# Editing a nanobody against a DUF5672 protein

Our target is a DUF5672 domain-containing protein from Bacteroidota, and the sequence here may be just one domain of it. The site combines strands and loops: a largely hydrophobic stretch at the N-terminus, and a mix of aromatic, polar and charged residues from further along the chain.

Here is the target: MFFIFGINRKPIGKESRKIYRNGSEVNAIITIYRTYFELFFIPLIPLGKKYSIFIPHSDEYFEQNYFSKMPEDLLEICRDVGRKY

And here is our starting binder, a nanobody: QVQLQESGGGLVQAGGSLRLSCTTSGRTFSIRAMSWFRQAPGEEREFVGAILWDLGLTYYADSVKGRFTISRDNAKNTFYLQMNSLKTEDTAVYYCAASKNDYMSDGEGPYDYWGQGTQVTVSS

Folding the sequences together gives this model.
């Protein structure tokens, strides 16, 4: 084994907000992460804040990553929540 | 829990191409990295390549670099191994593996979930 590298996503906050979705007000749970690129578990490059949002009513989960995009309206809510972190 | 199922294996002539699929089911949002390993008869299982979910970074073993490509279709929860310019030494059972952590390695340790394997046979 010659290598191990990856992303450390450290949760730094979790917030509950009521949001308007599909004509009704629903609860959303937003998690704020601070992220780093790591080599051999050593954080080398800060990658900034990332978010996830879970909507229990509809069992929907979104996160920011290379393969999936959070809907822009939900991302704006996450960014607003994340300003104080 | 996550379940992994490989498909697309079979018999192919040397110089040919084959695409393997790894379909994920269950709590697929928990997957952070995917890898392919292979095992020939009488040998230890060896690393083929991996993709890191967050950044889309790929890494390949030297023996397959330039011939094999890992990709993903987010809409289908499916990971692929495109194998081109196949050689008889590529004959093996191919396994997909997944990690809950955003780490990849050429070792087996980071990977939490494994498929059952699919046979690839390259004839001359």
């Amino acid at each position: 084994m010659f290598f191990i590298f990856g992303i450390n996503r450290k949760p730094i906050g979790k917030e509950s907000r009521k949001i308007y979705r599909n004509g009704s007000e629903v609860n959303a749970i937003i998690t704020i992460y601070r992220t780093y690129f790591e080599l051999f578990f050593i954080p080398l490059i800060p990658l900034g804040k990332k978010y996830s949002i879970f909507i229990p009513h509809s069992d929907e989960y979104f996160e920011q990553n290379y393969f999936s995009k959070m809907p822009e309206d939900l991302l704006e809510i996450c960014r607003d929540v994340g300003r104080k972190y | 829990q996550v379940q992994l199922q490989e498909s697309g294996g079979g018999l192919v002539q040397a110089g040919g191409s084959l695409r393997l699929s790894c379909t994920t089911s269950g709590r697929t949002f928990s997957i952070r990295a995917m890898s392919w390993f292979r095992q020939a008869p009488g040998e230890e299982r060896e690393f083929v390549g991996a993709i890191l979910w967050d950044l889309g970074l790929t890494y390949y073993a030297d023996s397959v670099k330039g011939r094999f490509t890992i990709s993903r279709d987010n809409a289908k929860n499916t990971f692929y191994l495109q194998m081109n310019s196949l050689k008889t030494e590529d004959t093996a059972v191919y396994y997909c593996a997944a990690s809950k952590n955003d780490y990849m390695s050429d070792g087996e340790g980071p990977y939490d979930y494994w498929g059952q394997g699919t046979q690839v046979t390259v004839s001359s």

Every structure and outcome we discuss comes from computation, with nothing measured at the bench. Each variant is compared with the parent, meaning the best design so far. Residues are numbered sequentially along each chain, without an antibody scheme, and edits are always in the binder.

## M to I at position 104

We begin in CDR3. The starting design has no reliable placement on the target, so we can't say what its M104 touches. Isoleucine brings a predicted gain, and this variant becomes the parent. I104 rests against target F5, and their backbones share a hydrogen bond. A beta-branched side chain favors an extended backbone, which probably helps CDR3 pair with the target's strand.

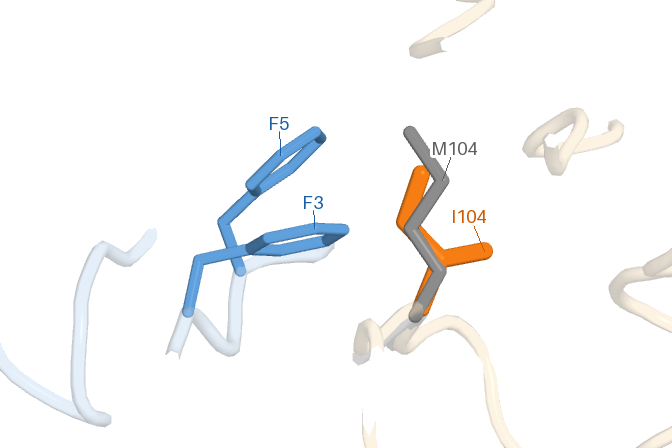
M to I at position 104 near target F3 and F5, with the old side chain gray, the new one orange and target residues blue. Dashes in these pictures mark polar contacts in a single prediction; only those that persist from model to model count as bonds in the text.

## L to D at position 55

In CDR2, binder L55 lies against target I7 and L47. With aspartate, we get a large predicted loss. The model can no longer place the binder with confidence, plausibly because a hydrophobic contact has given way to a charge that prefers water.

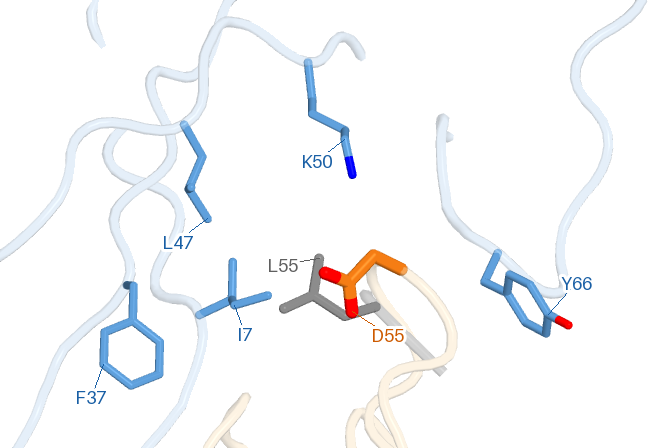
L to D at position 55, with target I7, F37, L47, K50 and Y66.

## D to L at position 102

Binder D102 touches target I7 and makes a backbone hydrogen bond with it. Putting leucine here produces a large predicted loss, with no dependable binding pose. Leucine could make the same backbone bond, so the aspartate side chain seems to matter, perhaps through its charge or by shaping the loop.

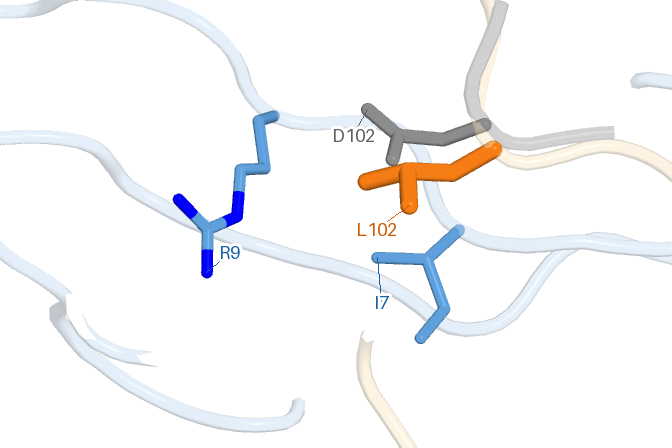
D to L at position 102, beside target I7 and R9.

## S to D at position 105

Binder S105 hydrogen-bonds to the backbone of target F3 and sits against target I4. The change to aspartate is a large predicted loss, and the pose becomes uncertain. Aspartate is larger, charged and unable to donate a hydrogen bond as a hydroxyl does; any of these could be responsible.

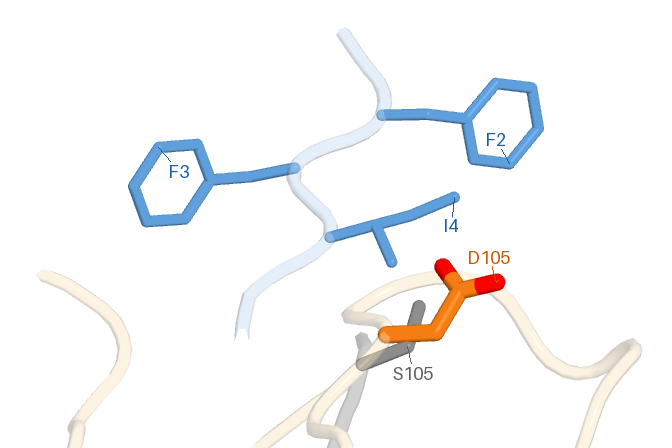
S to D at position 105, with target F2, F3 and I4.

## S to Y at position 105

Now tyrosine replaces that same serine, the one touching target F3 and I4. The predicted loss is large, and no convincing complex emerges. Tyrosine has a hydroxyl, but carries it beyond a bulky ring, probably too far out to reach the same backbone.

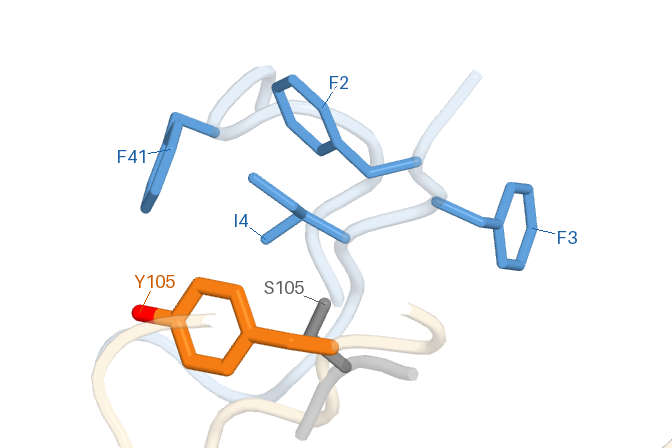
S to Y at position 105, with target F2, F3, I4 and F41.

## L to G at position 55

Glycine removes the binder side chain that meets target I7 and L47. We see a large predicted loss, and the binder's placement is unresolved. The likely cost is the missing hydrophobic contact, possibly compounded by a more flexible CDR2.

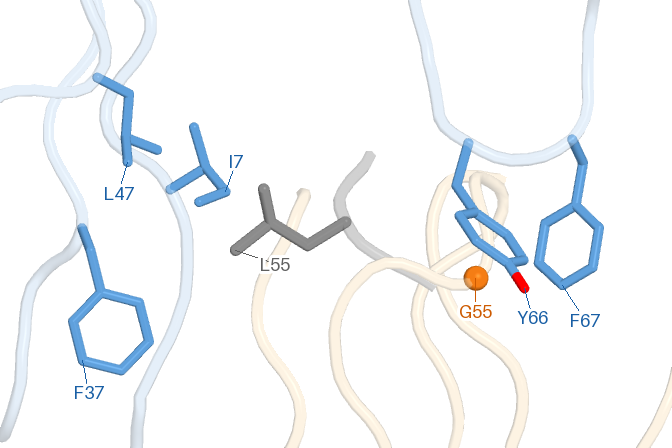
L to G at position 55, laid onto the parent's pose, with target I7, F37, L47, Y66 and F67.

## S to I at position 105

We return to binder S105, with its bond to target F3 and its contact with target I4, and try isoleucine. This gives a large predicted loss and no trustworthy pose. Charged, aromatic and aliphatic replacements have all fared badly, suggesting that the position needs serine's small size and short-reaching hydroxyl.

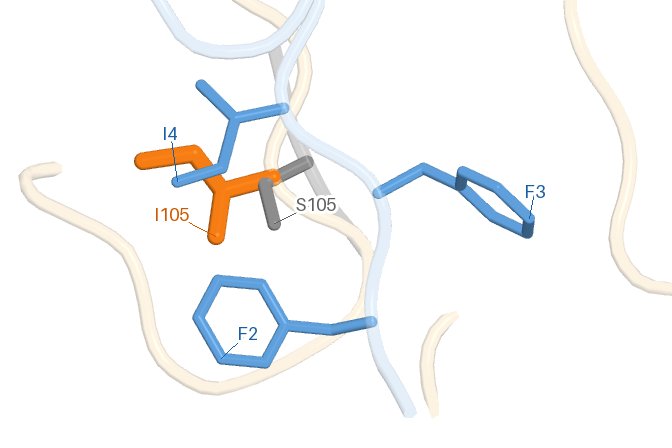
S to I at position 105, beside target F2, F3 and I4.

## D to M at position 106

Binder D106 lies against target F2 and F3 and hydrogen-bonds to their backbone. Methionine comes out as a predicted loss. It only grazes those two residues, and binder Y59 loses its contact with target F3. The carboxylate probably holds exposed backbone NH groups in a way methionine cannot match.

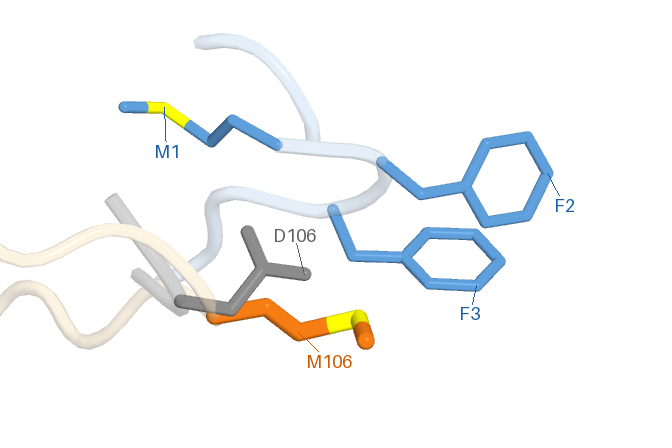
D to M at position 106, with target M1, F2 and F3.

## G to R at position 56

Binder G56 just brushes target Y66 and F67. Arginine leaves the prediction about level, so we keep the parent. R56 makes only glancing contact with target Y66, suggesting that its bulk is accommodated but little used. Nearby, binder L55 picks up target F37, while binder I51 loses target F67 and binder D54 loses its salt bridge to target K50.

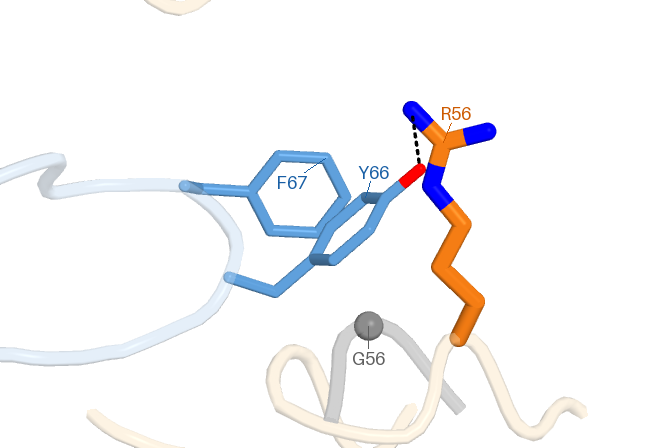
G to R at position 56, near target Y66 and F67.

## I to F at position 104

Binder I104 meets target F5 through both backbone and side chain. Swapping in phenylalanine causes a large predicted loss, leaving no well-defined pose. Hydrophobicity alone is apparently insufficient, and the ring may fit poorly where the two backbones pair.

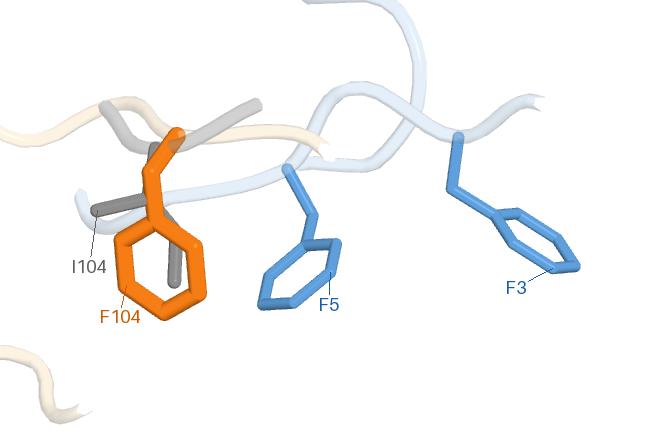
I to F at position 104, with target F3 and F5.

## L to N at position 57

Binder L57 leans on target F5. Asparagine, similar in size but polar, yields a predicted loss. It finds no lasting partner, and binder L52, L55 and Y59 each lose a contact, although binder Y103 and P110 gain some packing. An amide is probably a poor cover for the target's phenyl ring.

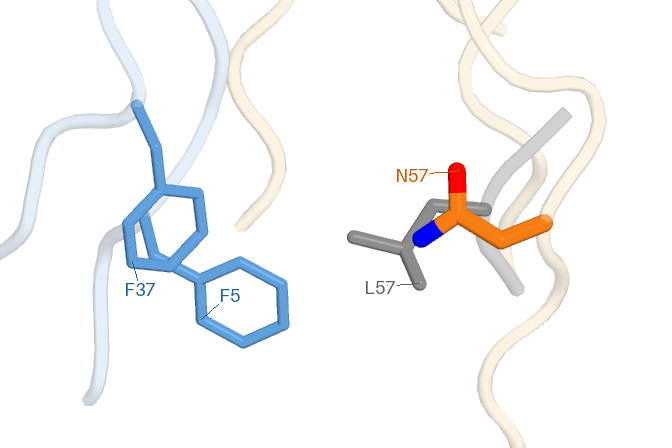
L to N at position 57, with target F5 and F37.

## L to A at position 55

Alanine trims binder L55, the neighbor of target I7 and L47, to a methyl group. The result is a predicted loss, milder than with aspartate or glycine. A55 skims target I7 and Y66, while binder L52 gains contact with target F5 and binder Y103 with target E38. A small nonpolar group seems to preserve the pose without supplying leucine's reach.

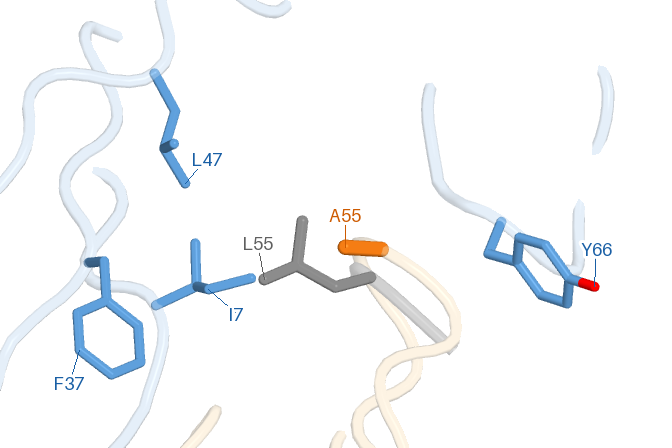
L to A at position 55, with target I7, F37, L47 and Y66.

## I to Y at position 104

Here tyrosine replaces the isoleucine paired with target F5. A large predicted loss follows, and the model settles on no clear arrangement. Isoleucine now outranks methionine and both aromatics, which points to a preference for a compact, beta-branched shape.

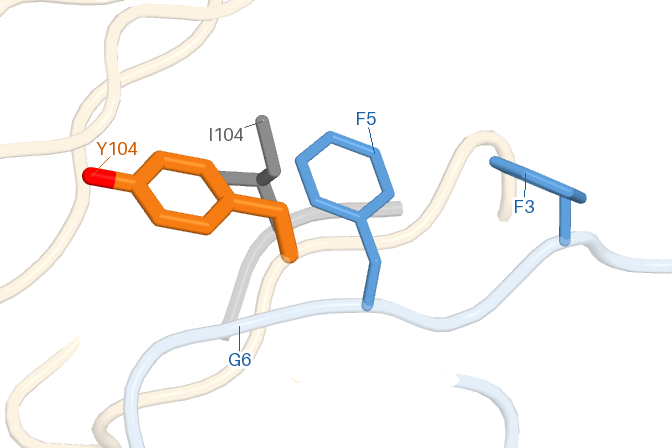
I to Y at position 104, beside target F3, F5 and G6.

## Y to I at position 59

Binder Y59 spans target F3 and F5. With isoleucine there is little predicted change, and the parent stays. I59 keeps only the F3 contact. Binder D102 gains a salt bridge to target R9, while binder L55 and Y103 lose target L47 and I4, respectively. These shifts may offset one another, and a ring appears dispensable here.

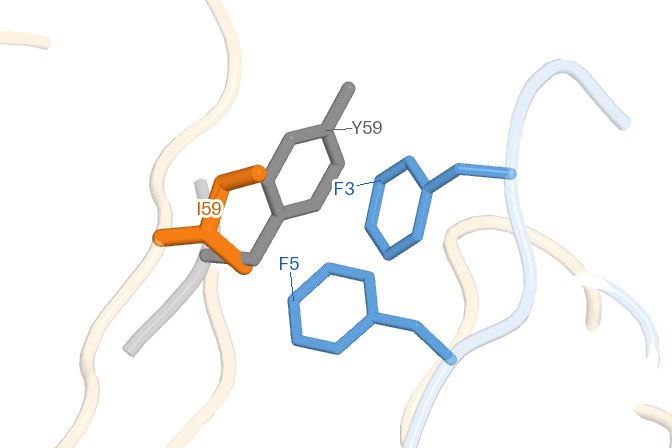
Y to I at position 59, with target F3 and F5.

## D to G at position 54

Binder D54 touches target I7 and N65, forms salt bridges with target R9 and K50, and shares a backbone hydrogen bond with target Y66. Glycine is predicted to do about as well, and we retain the parent. The backbone bond survives, and binder L55 trades target L47 for F37. The salt bridges apparently add little overall, perhaps because they only just repay the cost of taking aspartate out of water.

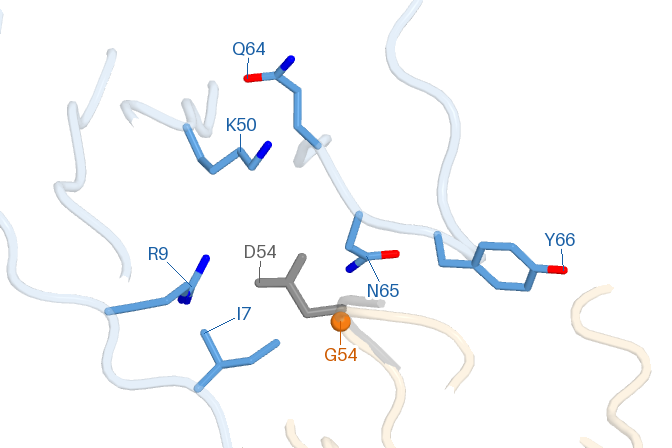
D to G at position 54, with target I7, R9, K50, N65 and Y66.

## Y to N at position 103

Binder Y103 stretches across target I4, F5, G6, I7 and F41, and hydrogen-bonds to target E38. Shortening it to asparagine gives a predicted loss, with a pose too uncertain to read. Presumably the small amide cannot both cover that surface and reach the glutamate.

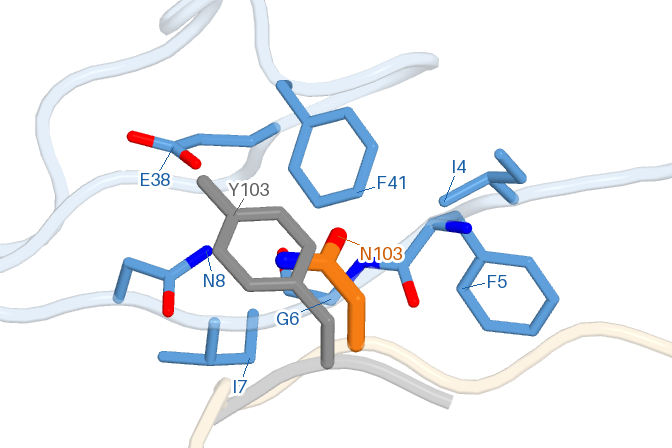
Y to N at position 103, with target I4 through N8, E38 and F41.

## D to F at position 54

Phenylalanine now replaces the aspartate that bridges to target R9 and K50 and touches target I7, N65 and Y66. This is a predicted gain, and the edit joins I104 in the new parent. F54 keeps the backbone bond to target Y66 and nestles among target I7, R9, K50 and N65. Binder D102 gains a salt bridge to target R9, though binder L52 and L55 each lose a contact. Arginine and lysine have long hydrocarbon stems, which may explain why a ring suits this charged patch.

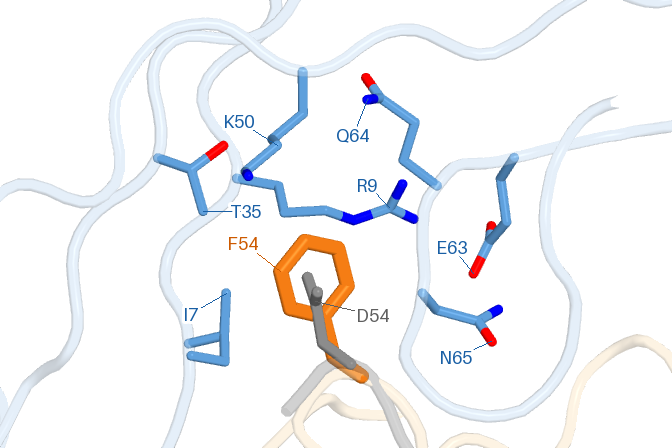
D to F at position 54, with target I7, R9, T35, K50 and N65.

## P to E at position 110

Binder P110, in CDR3, scarcely reaches target I4. Glutamate delivers a predicted gain and is carried into the parent. E110 touches target I4 just as lightly, so the contacts don't explain the result. An effect on loop shape or overall charge is possible.

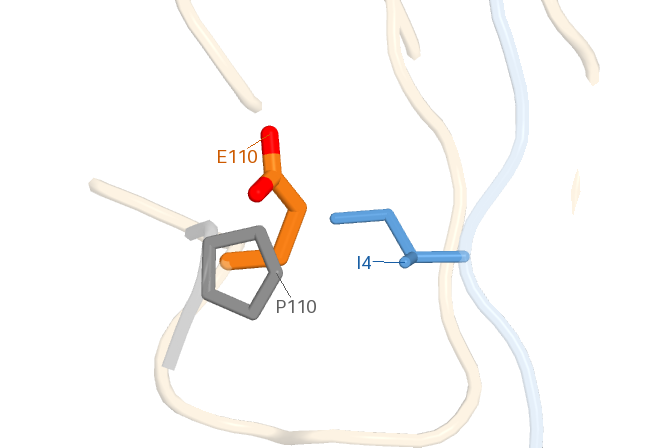
P to E at position 110, near target I4.

## D to L at position 106

In this parent, binder D106 contacts target M1, F2 and F3, hydrogen-bonding to the backbone of the latter two. Leucine leads to a large predicted loss, and the parent stands. L106 holds no consistent contact, binder S105 and F47 lose their hold on target F3, and binder F54 loses target T35. As with methionine, the likely problem is that this hydrophobic stretch needs a polar partner for its backbone.

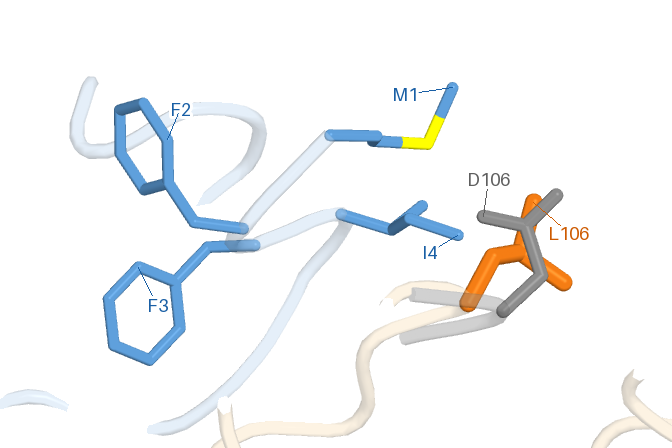
D to L at position 106, with target M1, F2, F3 and I4.

## The edits carried forward

Our best design combines M to I at position 104, D to F at position 54 and P to E at position 110. It shows a large predicted gain over the start, and its interface is modelled with moderate confidence.

Here is its sequence: QVQLQESGGGLVQAGGSLRLSCTTSGRTFSIRAMSWFRQAPGEEREFVGAILWFLGLTYYADSVKGRFTISRDNAKNTFYLQMNSLKTEDTAVYYCAASKNDYISDGEGEYDYWGQGTQVTVSS

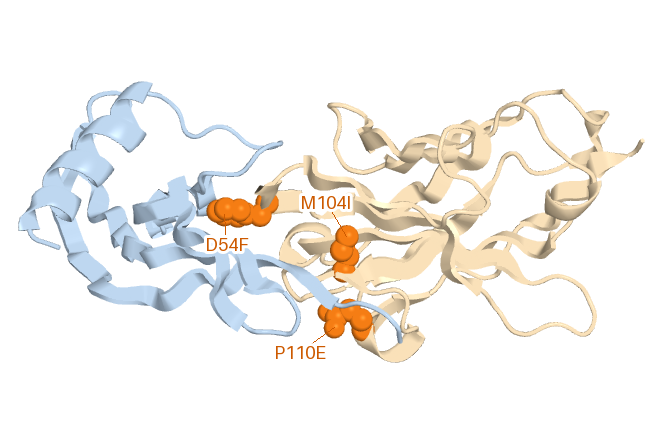
The whole final complex, with the target pale blue, the binder pale orange and side chains that differ from the start as orange spheres.

## What this target wants from a binder

First, the predictions favor a CDR3 that follows the target's N-terminal backbone. Binder D102 and I104 pair with target I7 and F5, with the aspartate also bridging to target R9 and the isoleucine supplying a compact, branched shape. Between them, binder Y103 offers a broad ring for packing and a hydrogen bond to target E38. Binder S105 and D106 then hold the backbone around target F2 and F3 with short polar side chains.

Second, they favor a hydrophobic CDR2: phenylalanine at 54 against target I7, R9 and K50, leucine at 55 on target I7, and leucine at 57 on target F5. Binder I51, W53 and R72 meet target F67, and binder F47 meets target F3, though no variant tests these. Binder positions 56 and 59 tolerate the edits tried, and glutamate is preferred to proline at 110 for reasons that remain unclear.

The predictions argue against aromatics at binder position 104, larger residues at 105, hydrophobic replacements at 102 or 106, and giving up nonpolar bulk at 55, 57 or 103. So when you meet an oily stretch of this target, check whether the binder faces its side chains or its backbone, because the two favor different chemistry.